# Shaping a nanobody interface against a DUF4180 protein

The target is a DUF4180 domain-containing protein from *Sphingopyxis*. The site considered here combines helical surface with neighbouring loops, and the binder is a nanobody (VHH). All structures and binding outcomes described here come from computation, not measurement.

Target sequence: MTPSHSYHLMDTDGPILAREGDTNDFLSAAWENSATWLAVPRERLAADFFHLPTGLLGAVAQKFQNYNVGLAILGDIEGEKAASKAFRDFVYETNQRRALWFVANETAFREKLDAQN

Starting nanobody: QVQLQESGGGLVQAGGSLRLTCALSERSDNILALGWFRQPPGKEREFVASLKGSDGSAHYTDSVKGRFTISRDNAENTLYLQMNSLKTEDTAVYYCAARVLINPARDEAKTYWGQGTQVTVSS

Predicted complex (target, then binder):
């Protein structure tokens, strides 16, 4: 196991990311912790995040990428994947890259991060 | 290692303006983002504004949009925060920060902080 230098896991309790402007507080947490990845439990994300046509996911992901902070979404998304072929395909593709991941939990996230190193 | 030094804080009446300055120790092509944070009395440090290193795009927390402007002078290697229409709620220690790419091969970044400058807004 190769340890990742830094990531920060957000608490499951706290303000919900519901609009693009809310992203700043999440990026702030990465800055405060000198984190290259921010792991965000899905409980911190509004339902609209998982609905691609709203554009929220894309806007959030772009901000994280612009500031060179990886974003990992933790939690069960099988319902969302079942409801939308576009979302399912997006998750598959983004999990092959190094910027935005959907993973089941923190253990899976750490395994995936260590595999990248 | 980037070192940051804030200045320009002080006492100002509500409705007034201040301009904060952050001098960076060296010019660096590895700066991913620059930002201002603040710590109000008795509260955690919070995001105020940032500039993306690559294109200079600015982002602001909602409570300061339209009142604060973040900018950079590359020739002077200086970051600014112009604060207009100040409110008592803006009272805080203001910090500048830089996210710097320290390991390009691993996309590893580190945040460097200034020591802070006090801004006090009186009614």
């Amino acid at each position: 196991m190769t340890p990742s230098h830094s990531y920060h896991l957000m608490d499951t309790d706290g303000p919900i990311l519901a609009r693009e402007g809310d992203t700043n507080d999440f990026l702030s947490a990465a800055w405060e912790n000198s984190a290259t990845w921010l792991a965000v439990p899905r409980e911190r994300l509004a339902a609209d995040f998982f609905h691609l046509p709203t554009g929220l996911l894309g806007a959030v992901a772009q901000k994280f990428q612009n500031y060179n902070v990886g974003l990992a979404i933790l939690g069960d998304i099988e319902g969302e994947k079942a409801a939308s072929k576009a979302f399912r395909d997006f998750v598959y593709e983004t999990n092959q890259r190094r910027a935005l991941w959907f993973v089941a939990n923190e253990t899976a996230f750490r395994e995936k991060l260590d595999a990248q190193n | 290692q980037v070192q940051l030094q804030e200045s320009g804080g002080g006492l100002v009446q509500a409705g007034g303006s201040l301009r904060l300055t952050c001098a960076l120790s060296e010019r660096s092509d590895n700066i991913l983002a620059l930002g201002w944070f603040r710590q109000p009395p008795g509260k955690e440090r919070e995001f105020v504004a940032s500039l993306k290193g690559s294109d200079g795009s600015a982002h602001y927390t909602d409570s300061v949009k339209g009142r604060f402007t973040i900018s950079r002078d590359n020739a002077e290697n200086t970051l600014y925060l112009q604060m207009n229409s100040l409110k008592t709620e803006d009272t805080a220690v203001y910090y500048c920060a830089a996210r710097v790419l320290i390991n390009p091969a691993r996309d590893e970044a580190k945040t460097y902080w200034g020591q802070g400058t006090q801004v006090t807004v009186s009614s």

Numbering is sequential along each chain and follows no antibody scheme. In the starting model, the target's helical Trp31 meets binder Ala33, Phe37, Ala97, Arg99 and Thr111. The target's Tyr67, also helical, rests against binder Ala33 and hydrogen-bonds to Ser50 and His59. Framework Arg45 forms a salt bridge with target Glu32.

Each variant is built on the best design so far, the incumbent, and compared with it. Mutations carry forward only when their variant becomes the incumbent.

## Binder residues facing Trp31 and Tyr67

Thr111Val, in CDR3, is predicted to destabilize the complex. Valine preserves the packing against target Trp31 and the main-chain hydrogen bond to target Ser34. Although similar to threonine in shape, it has no hydroxyl to bond with the Trp31 backbone, which probably explains the loss.

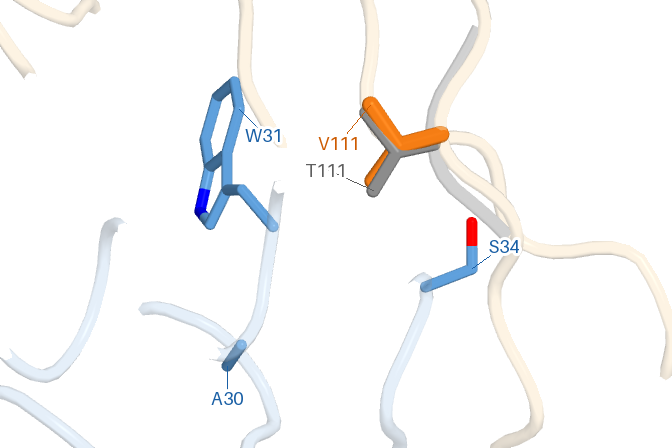
Thr111Val beside target Ala30, Trp31 and Ser34, with the old side chain gray, the new one orange and target residues blue. Each close-up shows one of several predicted models, with close polar atoms joined by dashes; the discussion ignores those that don't recur across predictions.

With Thr111Ser, the modelled interaction gets much weaker, and no reliable binding geometry emerges. Serine keeps the hydroxyl but lacks the methyl group. Together with the valine result, this suggests that the position needs both threonine's hydrogen bond and its branched shape.

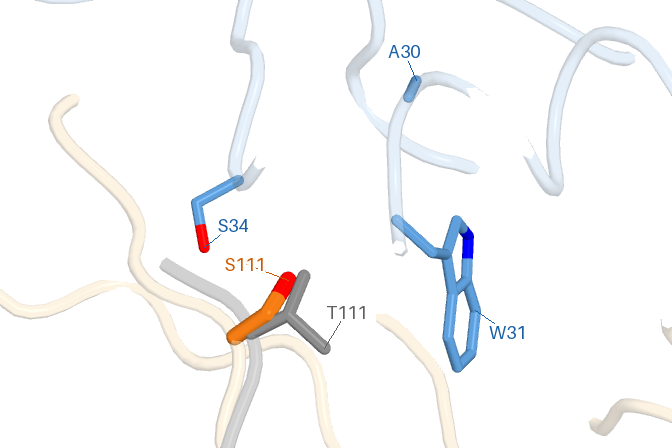
Thr111Ser, overlaid on the incumbent's pose, with target Ala30, Trp31 and Ser34.

Ser50Tyr/Asp107His, spanning CDR2 and CDR3, is predicted to be strongly deleterious. Ser50 normally packs and hydrogen-bonds with target Tyr67, whereas Asp107 only grazes target Thr36. A bulky ring at position 50 may crowd Tyr67, but the variant cannot be placed with confidence, and either mutation could be responsible.

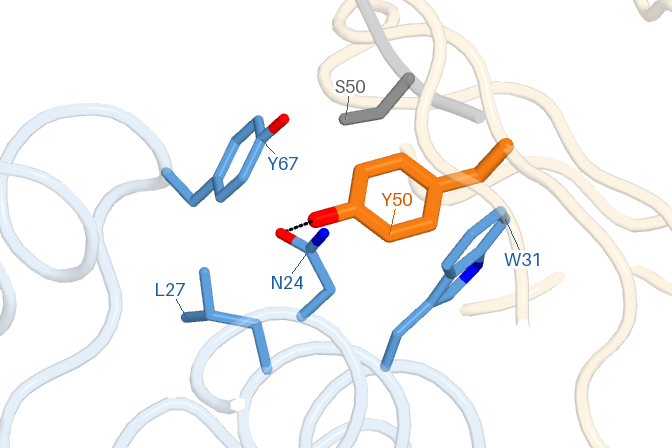
Ser50Tyr with target Asn24, Leu27, Trp31 and Tyr67.

For Arg99Gln, in CDR3, the predicted effect is strongly negative, leaving the binding mode uncertain. Arginine lies against target Trp31 and hydrogen-bonds to the backbone of target Ala35. The shorter, neutral glutamine probably cannot do both.

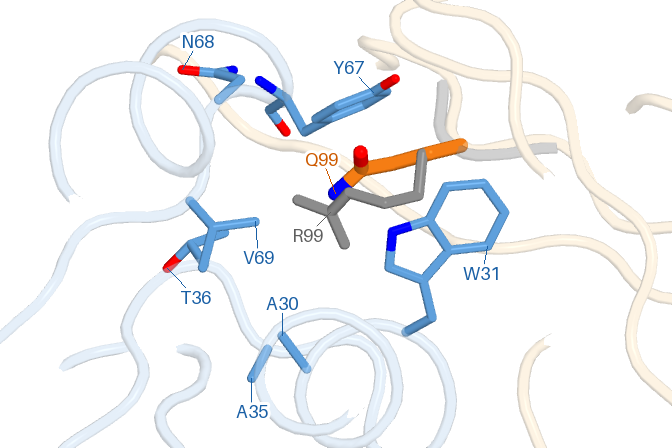
Arg99Gln, overlaid on the incumbent's pose, near target Trp31, Ala35, Tyr67 and Asn68.

## The rim of the interface

Leu51Gly/Arg106Gly, in CDR2 and CDR3, is predicted to stabilize the complex and becomes the incumbent. Position 51 has only marginal contact with target Tyr67 before and after, while position 106 gives up a faint contact with target Asn117. Elsewhere, binder Glu108 gains packing against target Ser4. The mutated residues' own contacts do not explain the gain. Glycine may let the loops settle differently, though neither mutation can be credited alone.

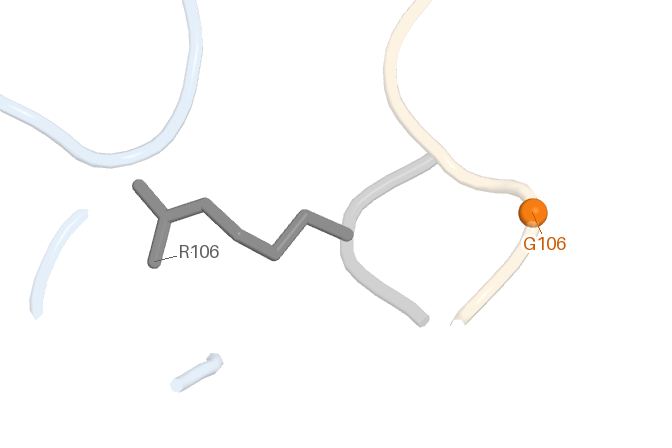
Arg106Gly, with the earlier binder overlaid on the new pose and no target residue close enough to draw.

With Leu32His, in CDR1, the modelled interface improves, and this variant takes over as incumbent. Leucine packs against target Asn68, while histidine reaches Tyr67 as well. Its flat, polar ring plausibly suits this pairing of an amide and an aromatic side chain.

The change also spreads. Binder Arg99 gains hydrogen bonds to the backbone of target Tyr67 and Asn68, and the main chain of binder Tyr60 bonds to target Asn24. These gains appear to outweigh the lost contacts of binder Glu108, Ala109 and Trp113 with target Ser4, Thr36 and Trp31, respectively.

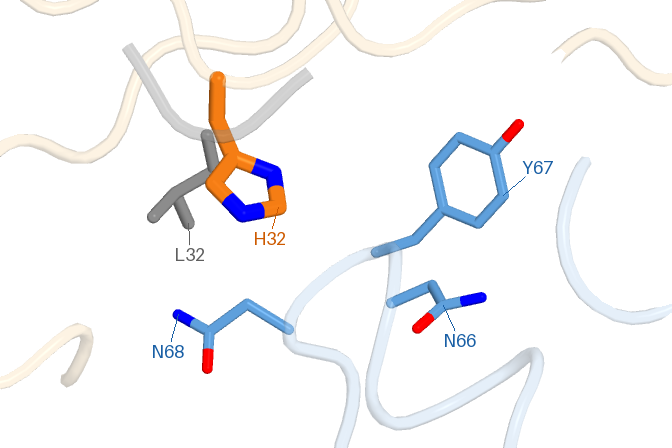
Leu32His with target Asn66, Tyr67 and Asn68.

## CDR1 beside the target's Trp31

Gly35Pro/Glu108Phe, in CDR1 and CDR3, is predicted to destabilize the complex severely, and no dependable pose results. Both original residues make little contact, Gly35 with target Trp31 and Glu108 with target Ser4 and Thr36. Proline may strain the backbone, or phenylalanine may suit those polar neighbours poorly.

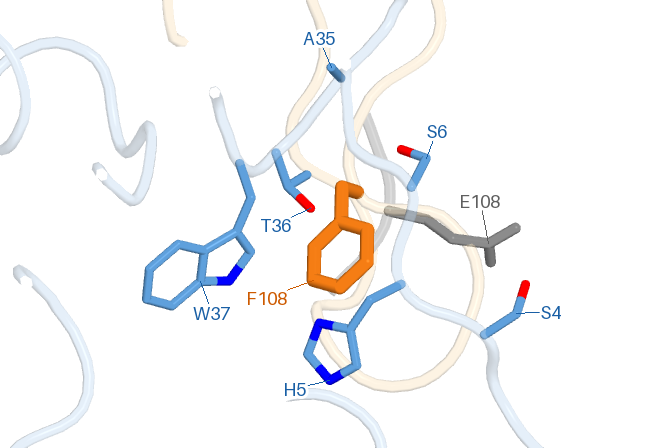
Glu108Phe, overlaid on the incumbent's pose, near target Ser4, His5, Thr36 and Trp37.

Ala33Leu makes the modelled interaction much weaker. Alanine's methyl group fits against both Trp31 and Tyr67 of the target. Leucine probably needs more room than these rings allow, although the variant's structure is too uncertain to show a clash.

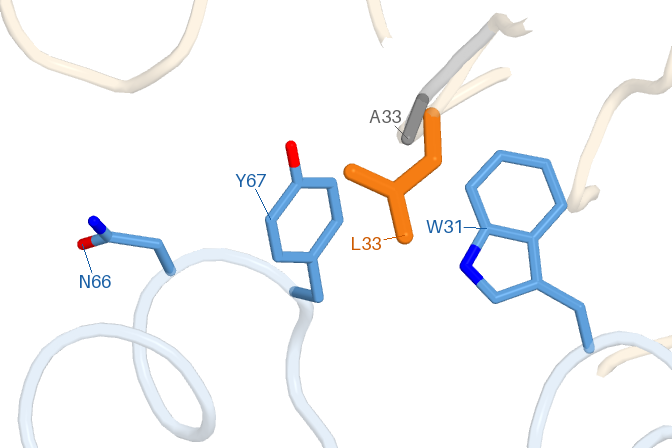
Ala33Leu, overlaid on the incumbent's pose, with target Trp31, Asn66 and Tyr67.

Ala33Gly/Gly35Asn has a strongly negative predicted effect and yields no trustworthy pose. It removes the methyl group that touches the target's aromatic rings and adds a polar side chain near Trp31. Lost packing and new crowding are both plausible, and the pair does not distinguish them.

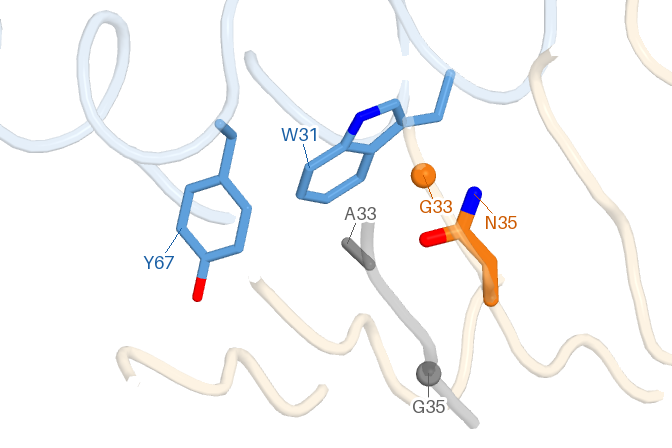
Ala33Gly/Gly35Asn with target Trp31 and Tyr67.

## Around the target's Tyr67 and Asn68

With Leu101Tyr, in CDR3, the modelled interface deteriorates sharply. Tyrosine retains leucine's packing against target Asn68 and even adds a hydrogen bond to it. However, binder Arg99 loses its bonds to the backbone of target Tyr67 and Asn68. The new interaction apparently comes at the expense of more valuable ones.

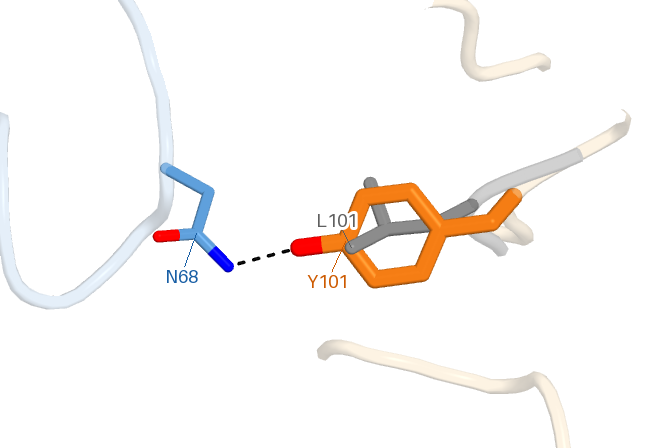
Leu101Tyr with target Asn68.

Ser50Lys is predicted to be highly deleterious, with no well-defined complex. Serine's short hydroxyl side chain bonds to target Tyr67 at close range, where a long, charged lysine is probably hard to accommodate. Limited space would also fit the earlier variant containing Ser50Tyr.

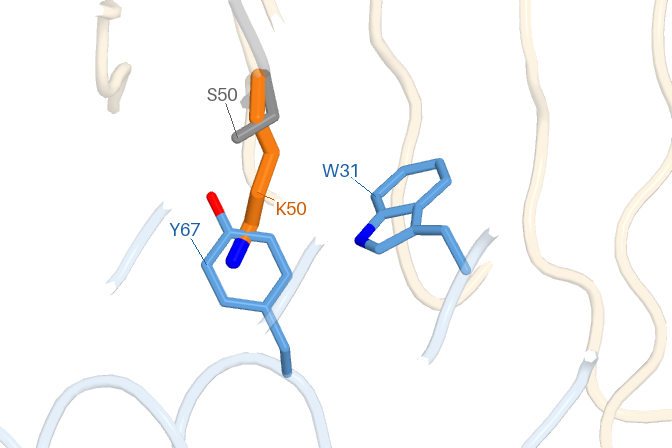
Ser50Lys, overlaid on the incumbent's pose, with target Trp31 and Tyr67.

His32Trp/Gly35Ala is predicted to destabilize the complex greatly. Tryptophan keeps the contact with target Asn68 but loses Tyr67, while alanine adds packing against target Trp31. Binder Lys52 also loses its bond to the backbone of target Asn66, and binder Leu101 no longer packs against Asn68. The larger ring may unsettle this patch, although the alanine could contribute.

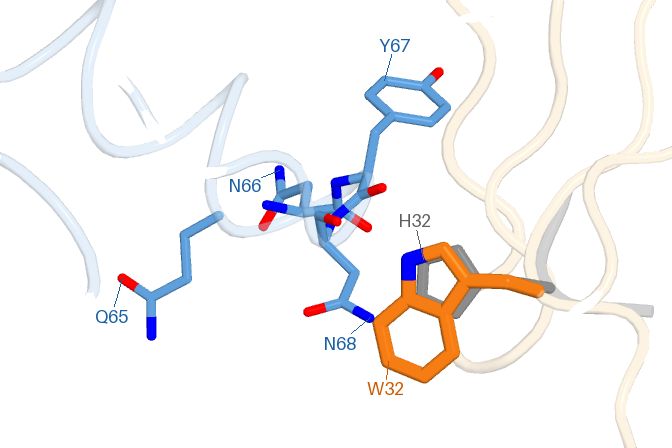
His32Trp with target Gln65, Asn66, Tyr67 and Asn68.

## CDR3 and the target's loops

For Arg99Lys/Asp107Glu, the predicted effect is strongly negative, and the binding geometry is unresolved. In the incumbent, Arg99 lies against target Trp31 and bonds to the backbone of Ala35, Tyr67 and Asn68. Binder Asp107 now rests against target His5 and bonds through its main chain to Thr36. Both mutations conserve charge, so shape probably matters: lysine lacks arginine's broad array of hydrogen-bond donors, and glutamate is longer than aspartate.

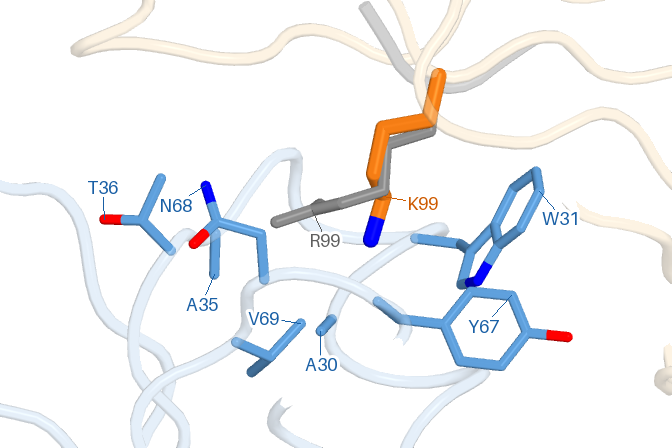
Arg99Lys, overlaid on the incumbent's pose, near target Trp31, Ala35, Tyr67 and Asn68.

With His32Thr/Asp107Ile, the modelled interaction gets far weaker. Threonine may be too short to span target Tyr67 and Asn68 as histidine does, while isoleucine puts a hydrophobic branch beside target His5 and Thr36. Without a credible pose or separate variants, the cause stays open.

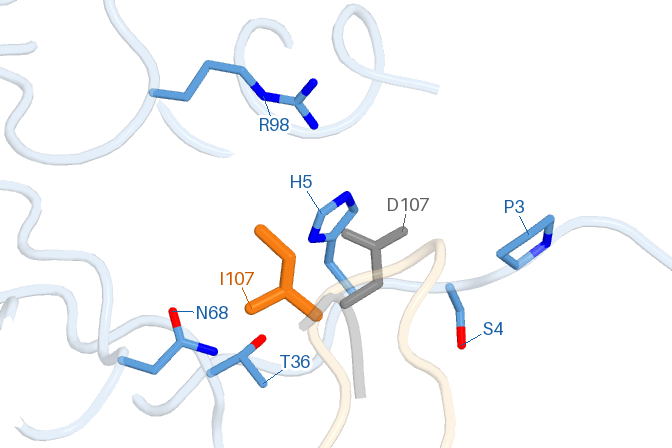
Asp107Ile, overlaid on the incumbent's pose, near target Pro3, Ser4, His5 and Thr36.

Leu34Val/Thr111Gly, in CDR1 and CDR3, is predicted to be severely deleterious and gives no convincing placement. Leu34 hardly contacts target Trp31, whereas Thr111 both packs against it and bonds to its backbone. Harm from removing that side chain would agree with the earlier mutations at position 111, but Leu34Val may share the blame.

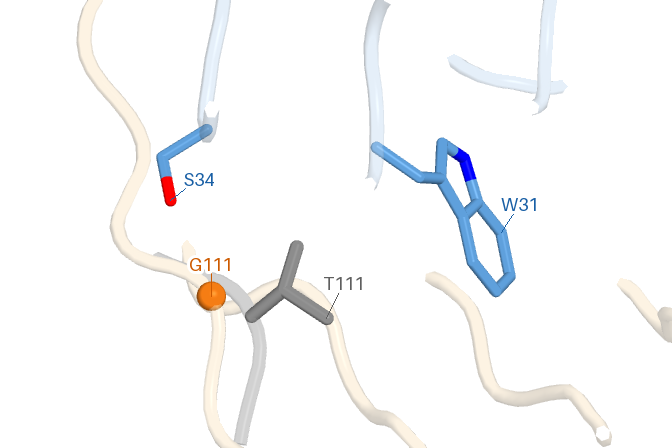
Thr111Gly with target Trp31 and Ser34.

With Ala109Tyr, in CDR3, the modelled interface deteriorates. Alanine only brushes target Ser34 and Thr36, while tyrosine reaches target Asn68 to pack and hydrogen-bond. Binder Leu101 loses its own contact with Asn68, suggesting that the side chains compete for the same partner.

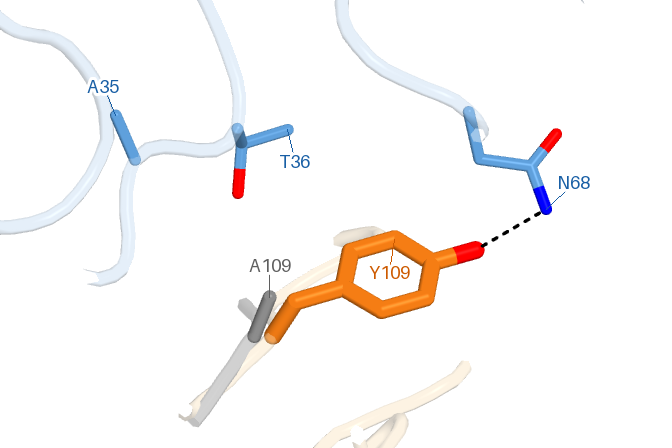
Ala109Tyr with target Ala35, Thr36 and Asn68.

Ala98Glu, at the base of CDR3, is predicted to destabilize the complex strongly. Either residue scarcely reaches target Trp31, so direct contacts explain little. Binder Leu101 again parts from target Asn68, which hints that the larger, charged side chain disturbs the loop.

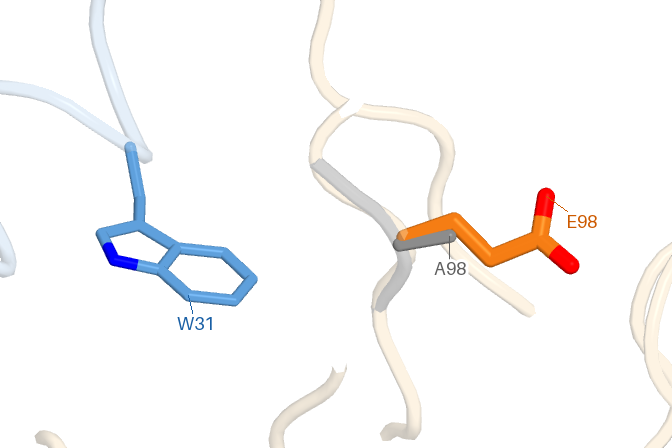
Ala98Glu with target Trp31.

## The interface as a whole

The best design overall is Leu32His/Leu51Gly/Arg106Gly. It is predicted to form a more stable complex than the starting nanobody, with moderate confidence in the modelled interface.

Final nanobody: QVQLQESGGGLVQAGGSLRLTCALSERSDNIHALGWFRQPPGKEREFVASGKGSDGSAHYTDSVKGRFTISRDNAENTLYLQMNSLKTEDTAVYYCAARVLINPAGDEAKTYWGQGTQVTVSS

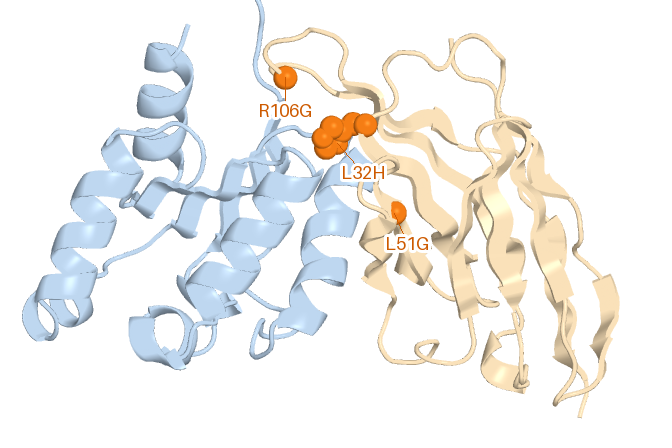
The final complex, with the target pale blue, the binder pale orange and side chains that differ from the start as orange spheres.

The predictions favor a binder that fits closely around the target's Trp31 and Tyr67 and hydrogen-bonds to the nearby backbone. On the binder, this means small side chains at Ala33 and Ser50, arginine's reach and donors at 99, and threonine's hydroxyl and methyl at 111. Beside target Asn68, histidine is preferred at 32 and leucine at 101. Binder Phe37, Arg45, Phe47, Lys52, His59, Ala97 and Trp113 supply further contacts, although alternatives there are untested. Glycines at 51 and 106 are favored as a pair.

The predictions argue against adding bulk at binder positions 33 and 50, shortening Arg99 or Thr111, and placing glutamate at 98. Variants that replace Gly35 or Asp107 also fare poorly, though always alongside another mutation. A new hydrogen bond to target Asn68 is not favored when it displaces the contacts already made by binder Arg99 or Leu101.